# Side-chain changes in a minibinder against ribonuclease P protein

The target was the ribonuclease P protein component.

Target sequence: MKFTFGKKDKLKSQKLIERLFLEGKSVSAYPLRLVYLQTNFDDGSTLKTGVSVSKRNFKSAVHRNRIKRLLRESYRLNKRLYFNNITTSYALMILYIGKDKPDYDTVNTKMKTVLSSFLEKISRD

Starting binder sequence: EDDEEENFEWRVEQNYFAIDYIEEQIEEESEDRDVFDAPGRRRDRDRRDRRERRRRKARLINRLRRLFERKLRKLLREELRRQ

In silico complex, binder last:
């Protein structure tokens, strides 16, 4: 099974990022929050995803970069298991809203929970 | 408790995440463009390119700051009305 998170998978459009945070819905599994917006992508992608850690919560760039790597790794390893049947396209942003540095096991456990909550939410839409 | 109820506090918090993400995207784009150059001939073009990227970054940050400030003022007005 191939676990990828490359340039095509990354959310880059600044207009779309603005729309995501203005109009998007969210689900949470503390210390993670997933913000999502249904949209279409010109390059044929079904999902584009970003990860974010706030400078307000973590002043050190080293700490923020480590947390972002944990988020990306956990997302990369779980996305195909959870998103193999998705039929509509979404912009996603995964936020680390906790105040303490996490370990990988916590991030991975809550990543599975938040991805499950997202899938349940969009199935009712 | 995982319902999608919007409240004042998490909307304010989300704006900071948006600003920080876009700043990092602009910085990552600049780093990805650092390519080996022959000495001399490309220095003026590289300096011009870096200046343009800095101006683009500044414009985007200012636009997002204005958007953030408008949303924060709205949330604060709603909070004061409740008091």
């Amino acid at each position: 099974m191939k676990f990828t998170f490359g340039k095509k998978d990354k959310l880059k459009s600044q207009k779309l990022i603005e729309r995501l945070f203005l109009e998007g819905k969210s689900v949470s599994a503390y210390p993670l929050r997933l913000v999502y917006l249904q949209t279409n992508f010109d390059d044929g992608s079904t999902l584009k995803t970003g990860v974010s850690v706030s400078k307000r919560n973590f002043k050190s760039a080293v700490h923020r970069n480590r947390i972002k790597r944990l988020l990306r790794e956990s997302y990369r390893l779980n996305k195909r298991l959870y998103f193999n049947n998705i039929t509509t396209s979404y912009a996603l942003m995964i936020l680390y809203i906790g105040k303490d540095k996490p370990d990988y096991d916590t991030v991975n456990t809550k990543m599975k929970t938040v991805l499950s909550s997202f899938l349940e939410k969009i199935s009712r839409d | 408790e995982d319902d999608e109820e919007e409240n004042f506090e998490w909307r304010v918090e989300q704006n900071y995440f948006a600003i920080d993400y876009i700043e990092e995207q602009i910085e990552e784009e600049s780093e990805d463009r650092d390519v080996f150059d022959a000495p001399g001939r490309r220095r003026d073009r590289d300096r011009r390119d870096r200046r343009e990227r800095r101006r683009r970054k500044a414009r985007l940050i200012n636009r997002l700051r204005r958007l953030f400030e408008r949303k924060l003022r709205k949330l604060l007005r709603e909070e004061l009305r409740r008091q």

All structures and binding effects described here came from computational prediction, not from laboratory measurement.

## Design 1: Tyr16→Gln/Ala18→Ile

In the binder's first helix, Tyr16 lay against target Arg56 and Ala18 against target Phe21. Predicted binding after Tyr16→Gln/Ala18→Ile was essentially unchanged, and the starting binder remained the reference. Gln16 kept the Arg56 contact, while the larger Ile18 also reached target Met93 without evident benefit.

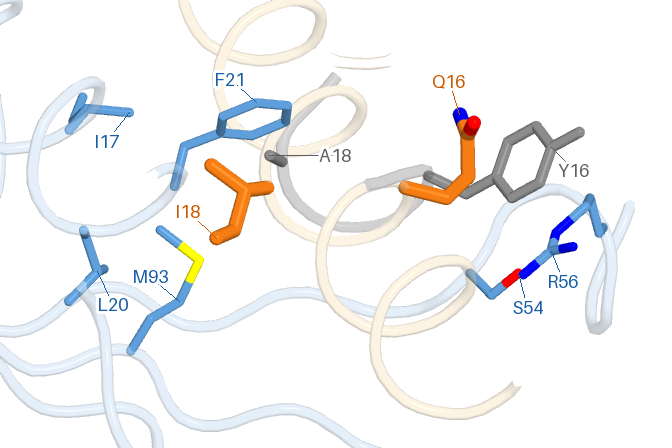
Tyr16→Gln/Ala18→Ile near target Phe21, Arg56 and Met93, with old side chains gray, new ones orange and target residues blue. Here and below, any dashes link polar atoms that lie close in one sampled model; only those that persist from model to model count as bonds in the text.

## Design 2: Tyr21→Ile/Lys71→Gln

Binder Tyr21, in the first helix, hydrogen-bonded to the target's Leu11 backbone and contacted its Ile17, Gly50, Val51, Ser52 and Met93. Binder Lys71, in the second helix, rested on target Leu22. The model suggested that the pair hardly affected recognition, and it was not kept. Ile21 lost the hydrogen bond but touched target Ile17, Phe21, Ser52 and Met93, while Gln71 bonded to the Leu22 backbone. Gains and losses may have balanced.

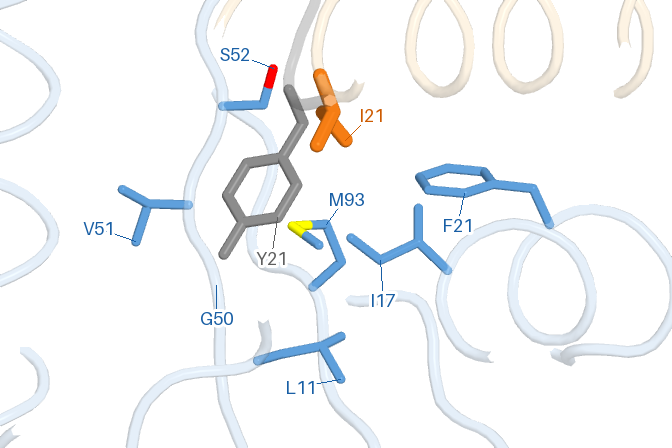
Tyr21→Ile near target Leu11, Ile17, Phe21 and Met93.

## Design 3: Glu24→Asp

Glu24, in the binder's first helix, formed a salt bridge with target Lys68. With Asp there, the binder was predicted to stick about as before, and the reference stood. The shorter side chain paired with target Lys55 as well as Lys68, suggesting that either acid suited this basic patch.

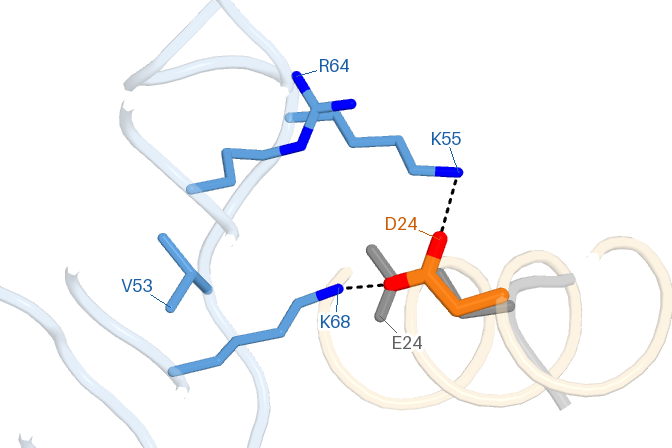
Glu24→Asp near target Lys55, Arg64 and Lys68.

## Design 4: Arg56→Lys

The binder's own Arg56, in its second helix, had no stable contact with the target. Under Arg56→Lys, computed affinity barely moved, and the change was dropped. Lysine preserved the charge and likewise stayed clear of the target.

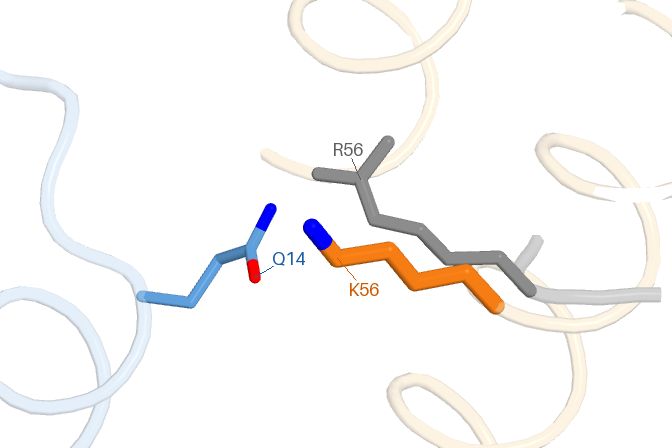
Binder Arg56→Lys with target Gln14.

## Design 5: Arg11→Met/Phe17→Leu

In the first helix, binder Arg11 hydrogen-bonded to the backbone of target Phe21 and Leu22. Binder Phe17 lay among target Phe21, Ser52 to Ser54 and Leu95 to Ile97. Modelled binding after both changes was about the same, and neither was retained. Met11 made no lasting contact, and Leu17 covered less surface, although it kept a backbone hydrogen bond to target Ser52. New contacts, including binder Trp10 against target Tyr30, may have compensated.

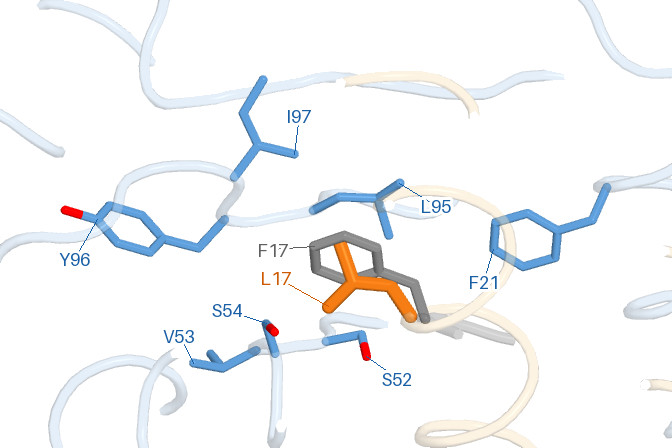
Phe17→Leu near target Phe21, Ser52, Leu95 and Ile97.

## Design 6: Glu4→Asp/Glu6→Gly

Neither glutamate, near the start of the binder's first helix, engaged the target. The model indicated little effect on recognition, so the reference stayed. The replacements also lay outside the interface, which probably explained the tolerance even for helix-weakening glycine.

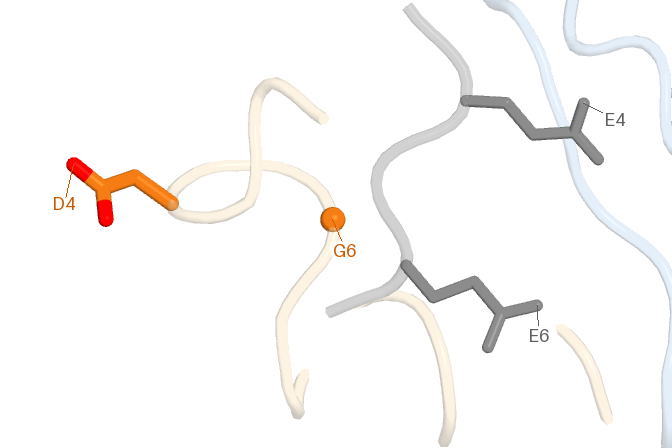
Glu4→Asp/Glu6→Gly, with the old binder overlaid on the new pose and no target residue near enough to draw.

## Design 7: Glu28→Val

Glu28, farther along the binder's first helix, formed a salt bridge with target Lys10. The valine variant was expected to hold the target about as tightly and was set aside. Val28 had no persistent contact, implying that the bridge contributed little, as is common for exposed ion pairs.

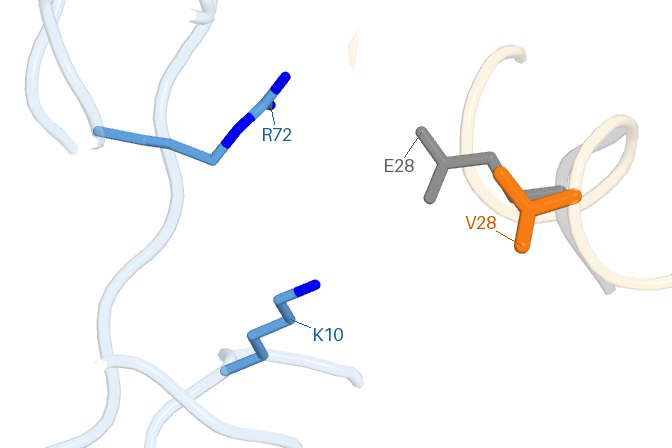
Glu28→Val near target Lys10 and Arg72.

## Design 8: Glu28→Asp

The same binder glutamate, paired with target Lys10, was shortened with its charge preserved. Predicted affinity again stayed level, leaving the reference in place. Asp28 also lost the bridge, supporting the inference that it was dispensable.

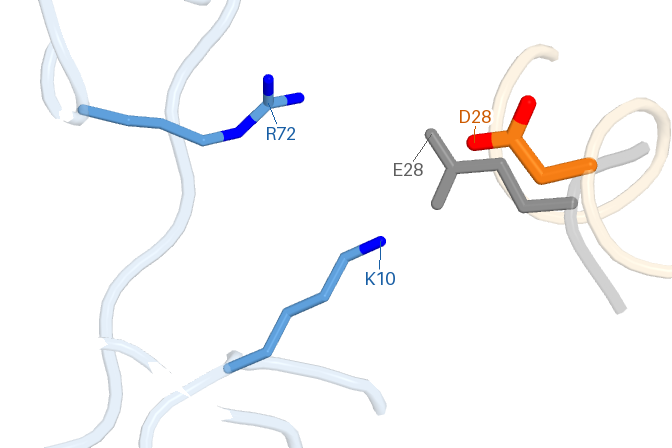
Glu28→Asp near target Lys10 and Arg72.

## Design 9: Ile61→Tyr

Ile61, in the binder's second helix, made no sustained contact with the target. Predicted binding after Ile61→Tyr was greatly improved, and this design became the reference. Tyr61 lay against target Gln14 and hydrogen-bonded to the target's Lys12 backbone. The pose shifted, bringing binder Glu9 into a salt bridge with target Arg56 and binder Asp20 into a hydrogen bond with target Ser52. A long ring tipped with a hydroxyl probably supplied an anchor that isoleucine could not.

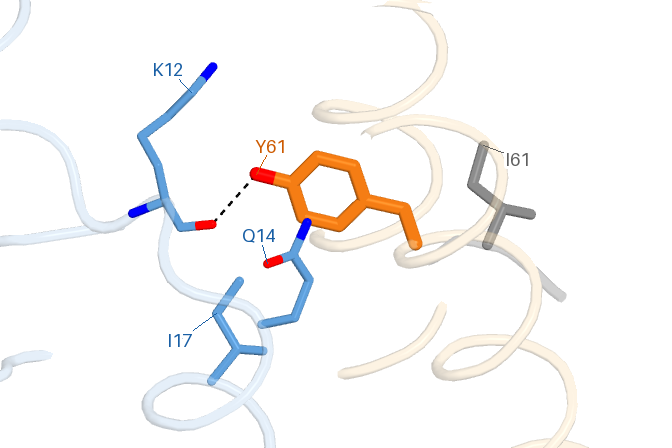
Ile61→Tyr near target Lys12, Gln14 and Ile17, with the old binder overlaid on the new pose.

## Design 10: Gln25→Leu/Lys71→Arg

Binder Gln25, in the first helix, hydrogen-bonded to target Lys12, and binder Lys71 contacted target Leu22. The model suggested that the pair enhanced recognition, and both changes joined Tyr61 in the reference. Leu25 only grazed target Lys10, Leu11, Lys12 and Ile17, and Arg71 stayed on Leu22. Binder Tyr21 and Glu24 gained contacts with target Lys10, which may have helped, but neither change could be credited alone.

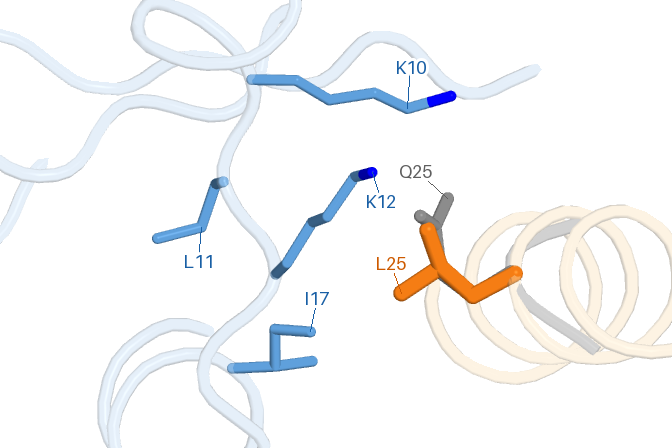
Gln25→Leu near target Lys10, Leu11, Lys12 and Ile17.

## Design 11: Tyr21→Leu/Tyr61→His

Binder Tyr21 now contacted target Lys10, Ile17, Gly50 and Met93 and bonded to the Leu11 backbone, while binder Tyr61 engaged target Lys12 and Gln14. Replacing both was predicted to make the binder stick far less tightly, and the design was discarded. Leu21 retained only Ile17 and Met93, His61 merely brushed Gln14, and the pose moved. Losing the tyrosines' backbone hydrogen bonds was a plausible cause, though their shares could not be separated.

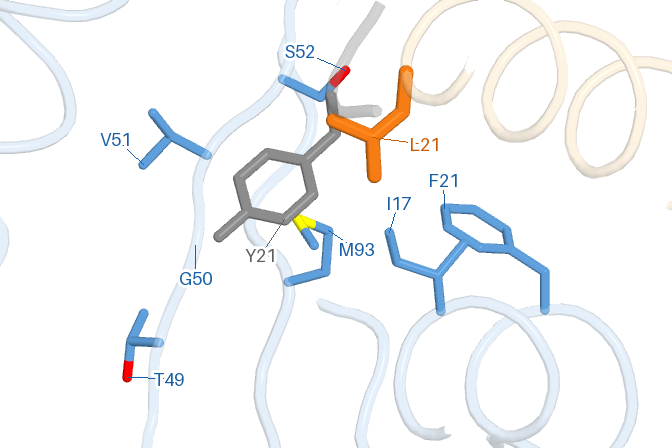
Tyr21→Leu near target Ile17, Phe21, Gly50 and Met93.

## Design 12: Tyr21→Val

Binder Tyr21, reaching from target Met93 to the Leu11 backbone, was next changed alone. Under Tyr21→Val, computed affinity fell sharply, and tyrosine was kept. Val21 touched only target Phe21 and Met93 and could offer no side-chain hydrogen bond. Isoleucine had been tolerated in design 2, so valine may have been too small, or the tyrosine may have mattered more in the pose adopted with Tyr61.

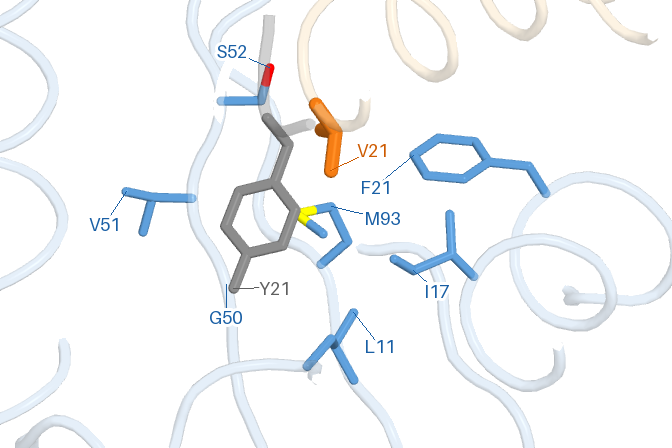
Tyr21→Val near target Leu11, Ile17, Phe21 and Met93.

## Design 13: Leu67→Phe

Leu67, in the binder's second helix, scarcely reached target Glu18. Modelled binding after Leu67→Phe was much the same, and the reference held. The ring settled against target Leu22, perhaps adding little because binder Phe68 and Arg71 already covered that residue.

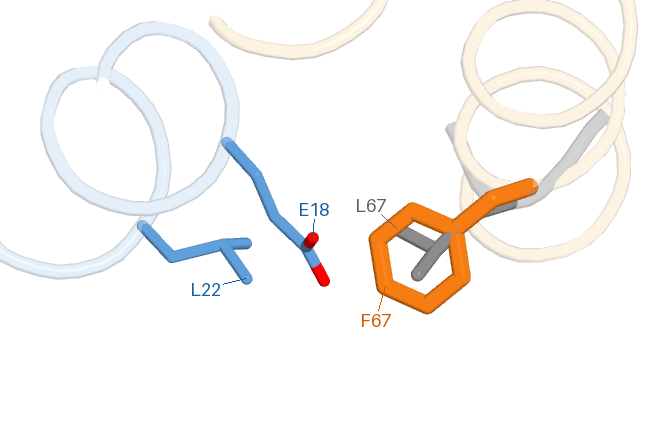
Leu67→Phe near target Glu18 and Leu22.

## Design 14: Leu25→Gln/Tyr61→His

Binder Leu25 lightly touched the target's Lys10 to Lys12 loop, and binder Tyr61 bonded to that loop's backbone beside target Gln14. The model suggested that the pair strongly hindered recognition, so it was not adopted. Gln25 hydrogen-bonded to the backbone of target Leu11 and Lys12, but His61 lost steady contact and the pose shifted. Since Gln25 had been present in design 9, the shorter reach of histidine was the likelier main cause.

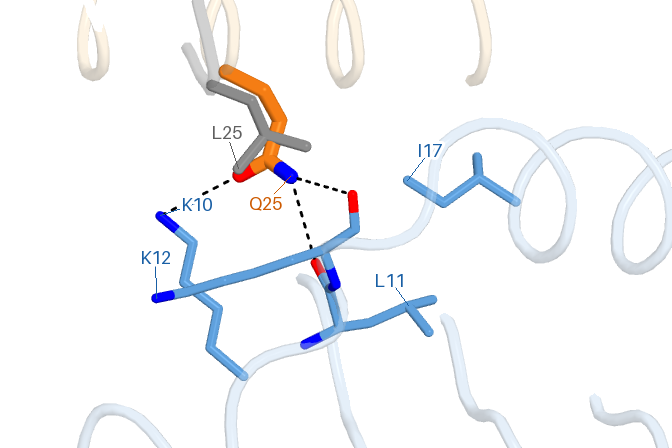
Leu25→Gln near target Lys10, Leu11, Lys12 and Ile17.

## Design 15: Glu9→Pro/Gln14→Tyr

In the binder's first helix, Glu9 paired with target Arg56, and Gln14 bonded to the target's Phe21 backbone. The variant was predicted to stick about as well as the reference, which was retained. Pro9 gave up the salt bridge, while Tyr14 hydrogen-bonded to target Arg33 and covered its Phe21, Val35 and Leu95. Binder Trp10 lost Val35 and Leu95, so one ring may simply have replaced another.

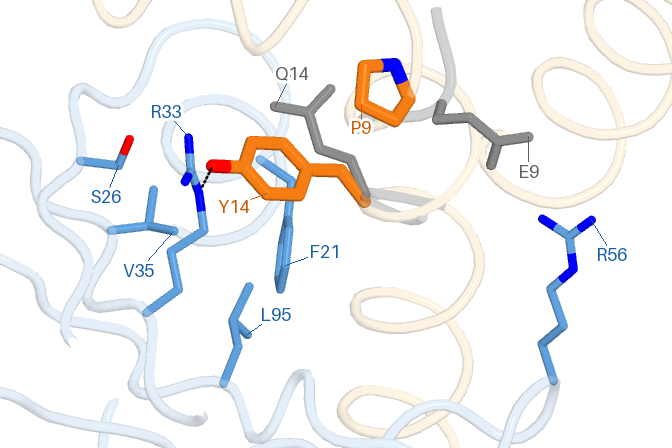
Glu9→Pro/Gln14→Tyr near target Phe21, Arg33, Val35, Arg56 and Leu95.

## Design 16: Tyr16→Arg/Ala58→Ile

Binder Tyr16 leaned on target Arg56, whereas Ala58, in the second helix, was away from the target. Expected affinity hardly moved, and neither change was carried forward. Ile58 remained out of contact. Arg16 lay against Arg56 despite their like charges, and binder Glu9 lost its bridge there. The contacts did not explain why this cost so little.

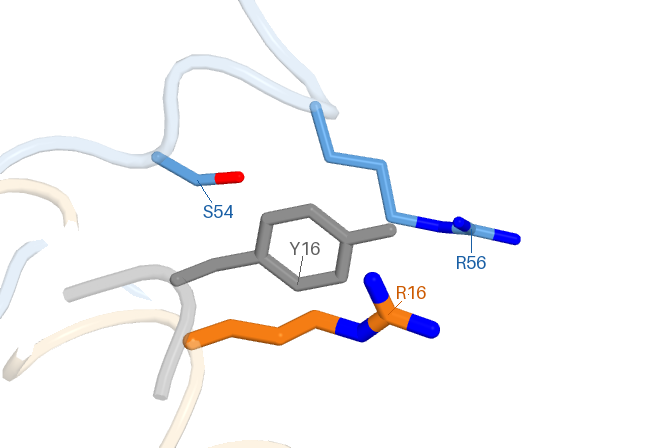
Tyr16→Arg near target Ser54 and Arg56.

## Design 17: Glu5→Asp/Glu24→Asp

Glu5, early in the binder's first helix, had no regular partner, while binder Glu24 bridged to target Lys10 and Lys68. Predicted binding after shortening both was essentially unchanged, and the reference stood. Asp24 kept only Lys68, and Asp5 engaged target Ser26 and Arg33, apparently an even exchange of polar contacts.

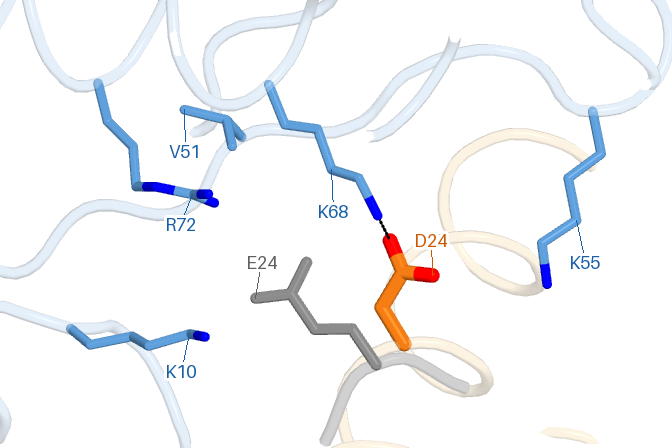
Glu24→Asp near target Lys10, Lys55 and Lys68.

## Overall result

The best binder was design 10, carrying Gln25→Leu/Ile61→Tyr/Lys71→Arg. It was predicted to bind far better than the starting binder, with a confidently modelled interface.

Final binder sequence: EDDEEENFEWRVEQNYFAIDYIEELIEEESEDRDVFDAPGRRRDRDRRDRRERRRRKARLYNRLRRLFERRLRKLLREELRRQ

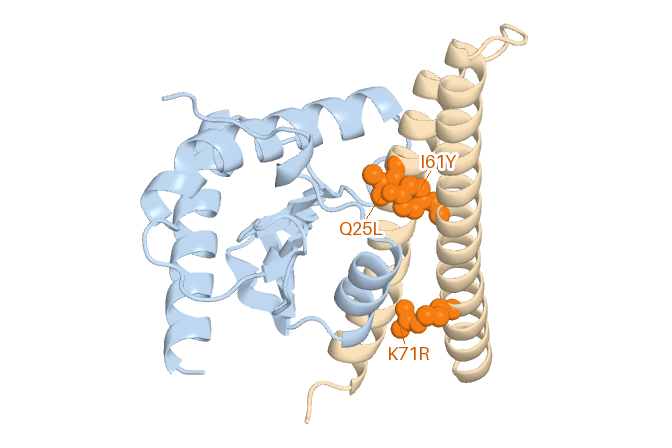
The final complex, with the target pale blue, the binder pale orange and side chains differing from the start as orange spheres.

## What the predictions favored

The predictions favored tyrosines at binder positions 21 and 61, each combining ring packing with a hydrogen bond to the target backbone, at Leu11 and Lys12 respectively. Leu25 and Arg71 were favored as a pair.

Hydrophobic side chains supplied much of the remaining interface. Binder Phe17 lay between target Phe21 and the strands bearing Ser52 and Leu95, although leucine was tolerated there in an early double change. Binder Leu64 and Phe68, never varied, covered the target helix from Gln14 to Leu22. Acids at binder positions 20, 23 and 24 complemented target Lys55, Arg64 and Lys68, with either Glu or Asp acceptable at 24.

In the final pose, the predictions argued against small aliphatic residues at binder position 21 and, from combined changes only, against histidine at 61. Adjusting peripheral salt bridges or adding bulk over already covered target surface offered no predicted gain.